Q: Which surface of the target, a DUF1636 family protein from Roseibium, does this nanobody cover?

Target sequence: MPVYLHLCSTCDAGRSQEDLMLMQRTFAQARLPRPVTVLTQPCMNVCSEPVTLSLQGQGLATCIFSGVQVEKDIDDLVATVRCWVEAPAGWIDNALACGRLRFCLKARVPALPEAR

Starting nanobody: QVQLQESGGGLVQAGGSLRLSCAASGNISSLDAVGWYRQAPGKERELVASIFSDGGTIYADSVKGRFTISRDNAKNTVYLQMNSLKPEDTAVYYCAAIDLSLSSGFVRDDSDYNYWGQGTQVTVSS

Predicted structure:
């Protein structure tokens, strides 16, 4: 099952297209346990600290990060997504590998309960 | 263990400038972030600016364009240049720092900062 990285399309830090392409290339080669699809989406109401992105996947907590500097933080972003897909239900308790993204988490919503 | 000491506070007229200094007793380059918080009487403490180990900076919306944070690793000191000061900038300003190796979670708020200075008063008169 793929997971989704949503880059905010209305957070115009002047490099949104370059950021998208960098993320798509990087995650295509990152060898993560699940396929990652990088998309854009409109405003997530956290545009005061660009760049904003969200992590969303079935069975995983939904996370919103802001203040991400995509080019500078790309390695920490890969590490964060790895931690996220590997954490139980996508809830990262141990964020040591996340580096600068440890300053960027704005919101987290637990994964939906599984149907019995 | 890092100790932080602020200096440079004082009384200034609106429109004026001040430069705050935060001197560290330990190696400031080993800290993941160093920043400034301020607290006005009767208000909650708020982030003013932070500088990260990679040189990146963030600022509160209320100070963007007027305040500049910088770091001098050789002097083991972080500075806050405050220009175009307003009476609402009146507060005690605290230097604070975080060493992420001392915890494993995400940084949520000022409670996650490991080291704090004693504070320096900034008063802006109209």

A: It covers a largely helical patch around the target's R102 and F103, with the neighbouring loop from I92 to A95. CDR3 makes most of the contacts, while CDR1 and CDR2 also touch the target's F103. Numbering is sequential along each chain. All structures and effects here come from a model's assessment of the interface, not from measurement.

Q: Would G105→W in the binder's CDR3 tighten or loosen the grip on the target?

A: Loosen it greatly, by prediction. The glycine's backbone hydrogen-bonds to the target's R102, whereas the mutant has no reliable pose. The large, rigid ring may not fit here.

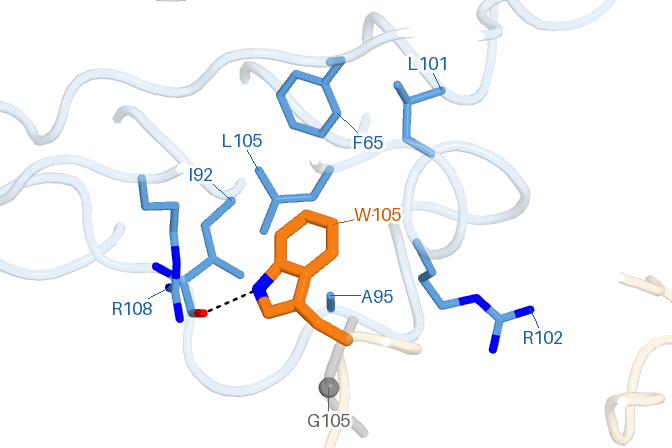
G105→W near the target's A95, R102 and L105, with the old side chain gray, the new one orange and target residues blue. In every panel, a dashed line is a polar contact in that particular model; the text goes by what most predictions agree on, which may be fewer bonds.

Q: Which direction does affinity move with G56→D in CDR2?

A: Upward, in the model. The glycine has no stable contact, but aspartate hydrogen-bonds to the target's Q69 and forms a salt bridge with its K72. Negative charge seems to suit this basic area. The mutant becomes the current lead.

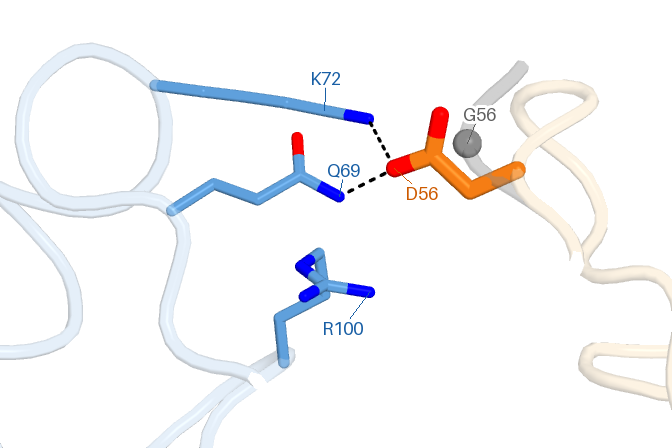
G56→D with the target's Q69, K72 and R100.

Q: Explain whether S104→N in CDR3 gains or loses affinity against the current lead.

A: Neither; predicted affinity is about the same. Both small polar residues rest against the target's N94 and L96 and share a backbone hydrogen bond with its A95. Serine stays.

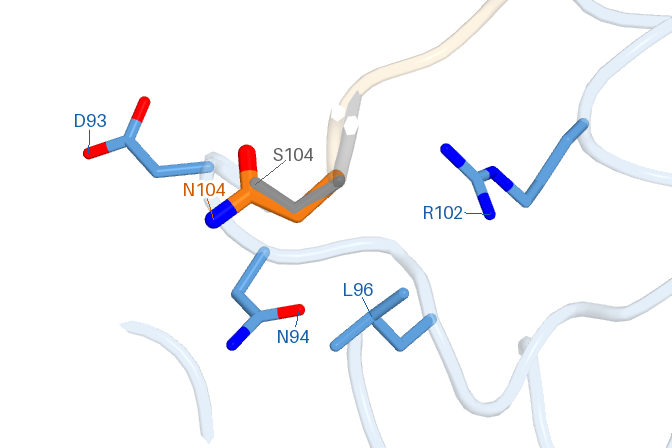
S104→N beside the target's N94 and L96.

Q: Would you expect I58→R in CDR2 to loosen the binder's hold?

A: No, the computed hold tightens. Isoleucine makes no lasting contact, while arginine hydrogen-bonds to the backbone of the target's F103, despite lying near its positive R100 and K106. The binder's D54 and D56 gain salt bridges to that R100, and D56 loses its bridge to K72. A long, polar side chain may help CDR2 settle. This is now the current lead.

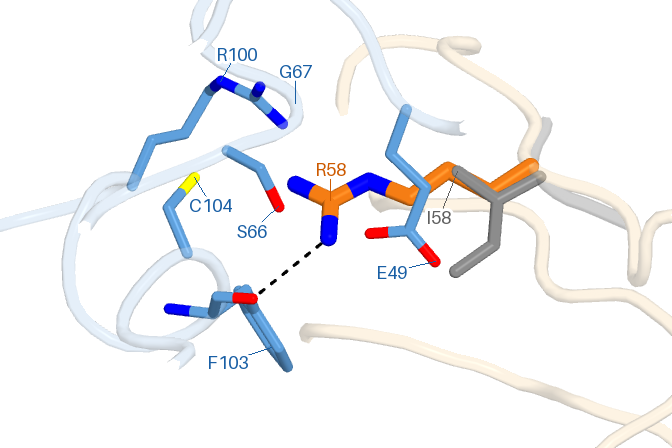
I58→R with the target's E49, R100 and F103.

Q: Comment on whether G105→K in CDR3 favours or disfavours binding.

A: It is predicted to do neither. Lysine keeps the backbone bond to the target's R102 and adds a salt bridge to its D93, but the binder's S103 loses a hydrogen bond to R102. These may cancel. A flexible chain apparently fits where tryptophan does not, though the current lead keeps glycine.

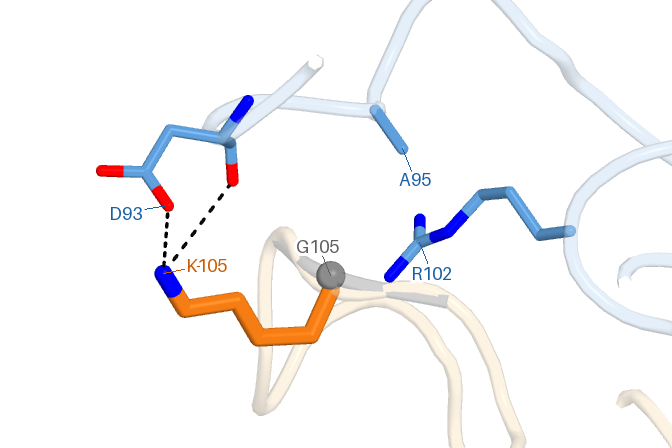
G105→K with the target's D93, A95 and R102.

Q: I'm deciding whether to order S104→G. Does it bind better or worse than the current lead?

A: Worse; modelled binding drops. The backbone bond to the target's A95 survives, but packing against its N94 and L96 goes, as does a bond from the binder's S103 to the target's R102. Despite some contacts gained elsewhere, this CDR3 position seems to need a side chain.

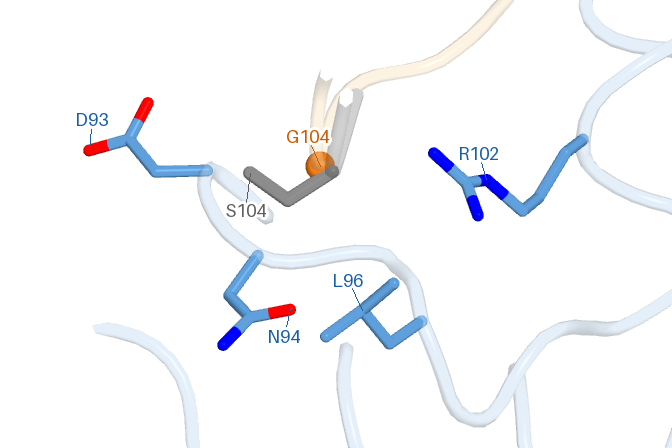
S104→G beside the target's N94 and L96.

Q: Would F52→S in CDR2, together with F106→M in CDR3, tighten or loosen the grip?

A: The predicted grip is much looser. Serine gives up the ring's contact with the target's F103. Methionine stays in the pocket lined by the target's F65, I92, A95, R102 and L105, but misses L101. The binder's D54 and D56 also lose contacts. Either lost ring could be responsible, or both.

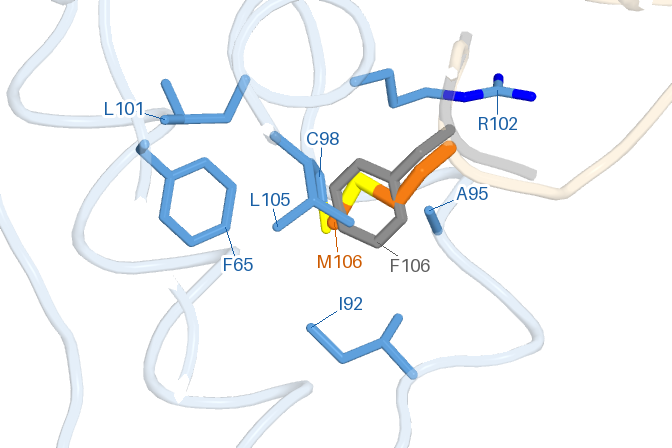
F106→M among the target's F65, I92, L101 and L105.

Q: Which way does affinity move with F52→A in CDR2 plus V107→P in CDR3?

A: Sharply downward in the prediction, with no trustworthy pose. Both original residues touch the target's F103, and valine also bonds backbone to backbone with its R102. Alanine lacks the ring and proline lacks a backbone NH, but their effects cannot be separated.

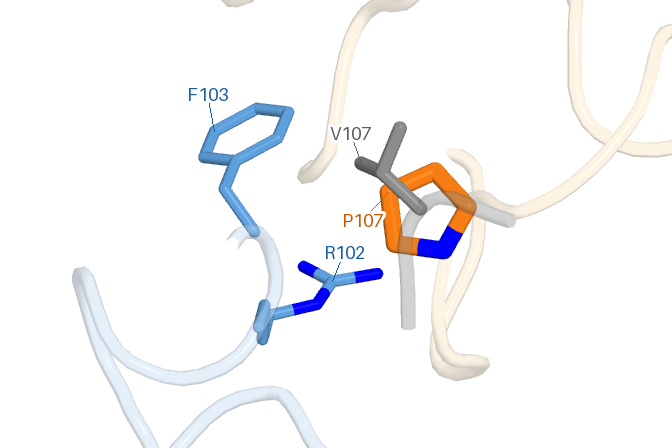
V107→P with the target's R102 and F103.

Q: Does D54→P in CDR2 gain or lose affinity?

A: It loses a great deal of computed affinity. Aspartate forms salt bridges with the target's K72 and R100; proline keeps no consistent contact. The binder's I98 also leaves the target's F103. Lost charge, a distorted loop or both could explain this.

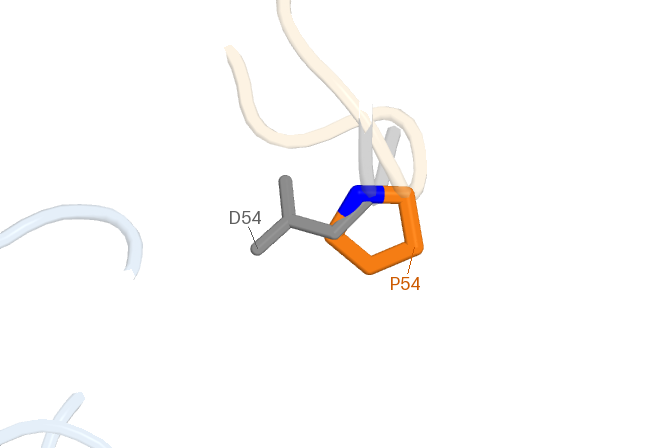
D54→P, with the old binder laid onto the new pose and no target residue near enough to draw.

Q: Should I expect V107→Y in CDR3 to loosen the hold?

A: Yes, the modelled hold loosens severely, and the pose becomes uncertain. Valine sits against the target's F103 while its backbone pairs with R102. Tyrosine is probably too bulky for that arrangement.

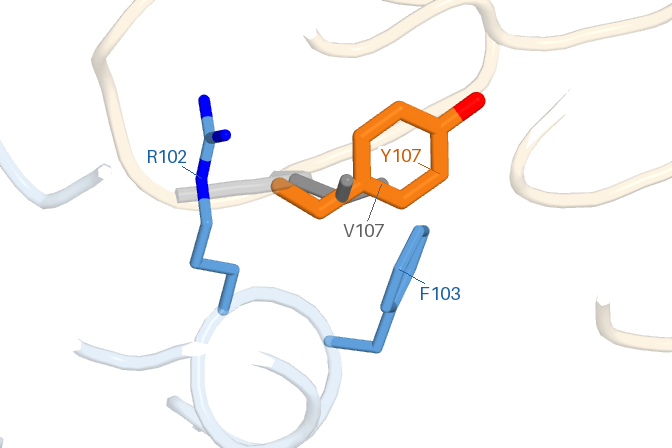
V107→Y with the target's R102 and F103.

Q: Does R108→S in the binder's CDR3 favour or disfavour binding?

A: Neither, according to the model. Arginine and serine both lack a steady contact with the target, so there seems little to lose. The current lead stands.

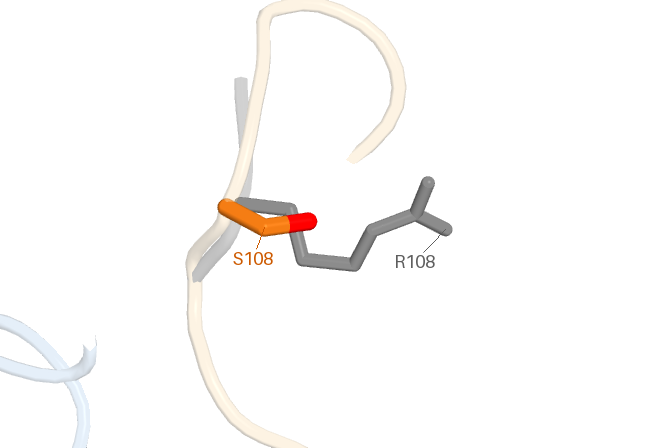
R108→S, with no target residue close enough to draw.

Q: If I order R58→K in CDR2, does it bind better or worse?

A: About the same, by prediction. Lysine only grazes the target's E49 and F103, without arginine's hydrogen bond to the F103 backbone. That bond therefore looks dispensable, and length or positive charge may matter more. Arginine is retained.

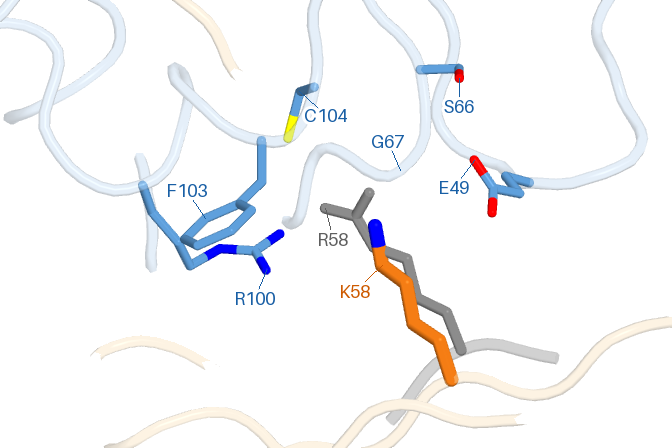
R58→K with the target's E49, R100 and F103.

Q: Would F106→Y in CDR3 tighten or loosen the grip?

A: Loosen it drastically, the model says. Tyrosine hydrogen-bonds to the target's R108 and I92 backbone, but loses phenylalanine's packing against F65, I92, L101 and R102. The binder's R58 and I98 also lose their links to the target's F103. The hydroxyl likely displaces the ring from a greasy pocket, a cost the new bonds do not repay.

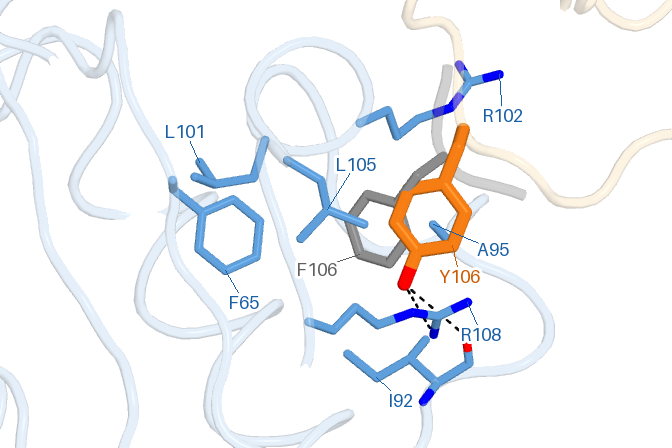
F106→Y among the target's F65, I92, L101 and R108.

Q: Where does affinity go with I98→L in CDR3?

A: Downward, as computed. Both residues lie against the target's F103, so the contacts do not explain the drop. Isoleucine's branching may support the loop better.

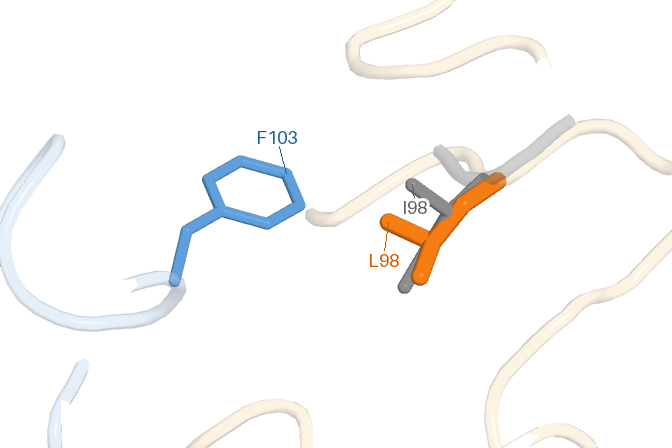
I98→L beside the target's F103.

Q: Explain whether the binder gains or loses affinity with Y59→N in CDR2 plus R108→V in CDR3.

A: It gains predicted affinity, and both changes are kept. Position 59 has no stable contact before or after, and valine merely brushes the target's L105, where arginine had no steady partner. The binder's F106 picks up the target's C98, while its L100 loses a backbone bond to the target's R102. These shifts do not clearly explain the gain, and neither change can be credited alone.

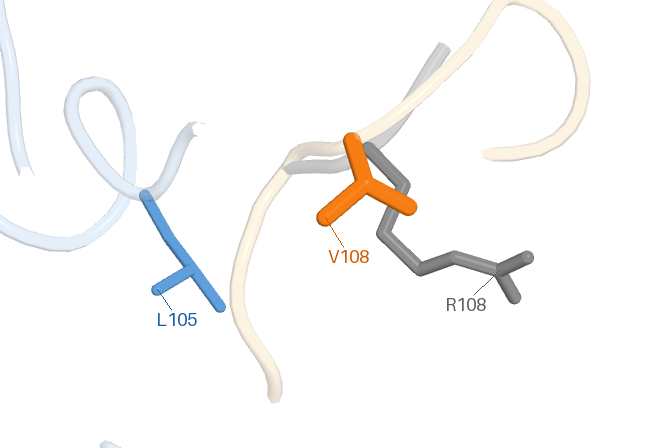
R108→V near the target's L105.

Q: Which design comes out best overall?

A: This last mutant, carrying G56→D, I58→R, Y59→N and R108→V. It is predicted to bind far better than the start, with a confidently modelled interface in which its framework residues D61 and K64 also reach the target's S48.

Final sequence: QVQLQESGGGLVQAGGSLRLSCAASGNISSLDAVGWYRQAPGKERELVASIFSDGDTRNADSVKGRFTISRDNAKNTVYLQMNSLKPEDTAVYYCAAIDLSLSSGFVVDDSDYNYWGQGTQVTVSS

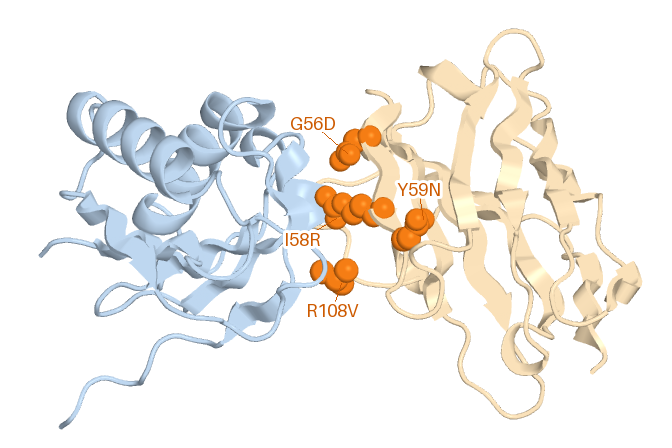
The final complex, with the target pale blue, the binder pale orange and side chains differing from the start as orange spheres.

Q: What does this target want from a binder?

A: The predictions favour phenylalanine at binder position 106, filling the hydrophobic pocket around the target's F65, I92 and L101. They favour a compact V107, backbone-bonded to the target's R102, and a small polar side chain at binder position 104. The binder's I98 is best kept, and probably its F52, though that is only changed alongside other residues.

In CDR2, they favour aspartates at 54 and 56 facing the target's K72, R100 and Q69, and arginine or lysine at 58. The N59 and V108 pair helps for unclear reasons.

The binder changes they disfavour are bulky rings at 105 or 107, a hydroxyl on the ring at 106, glycine at 104, leucine at 98 and proline at 54.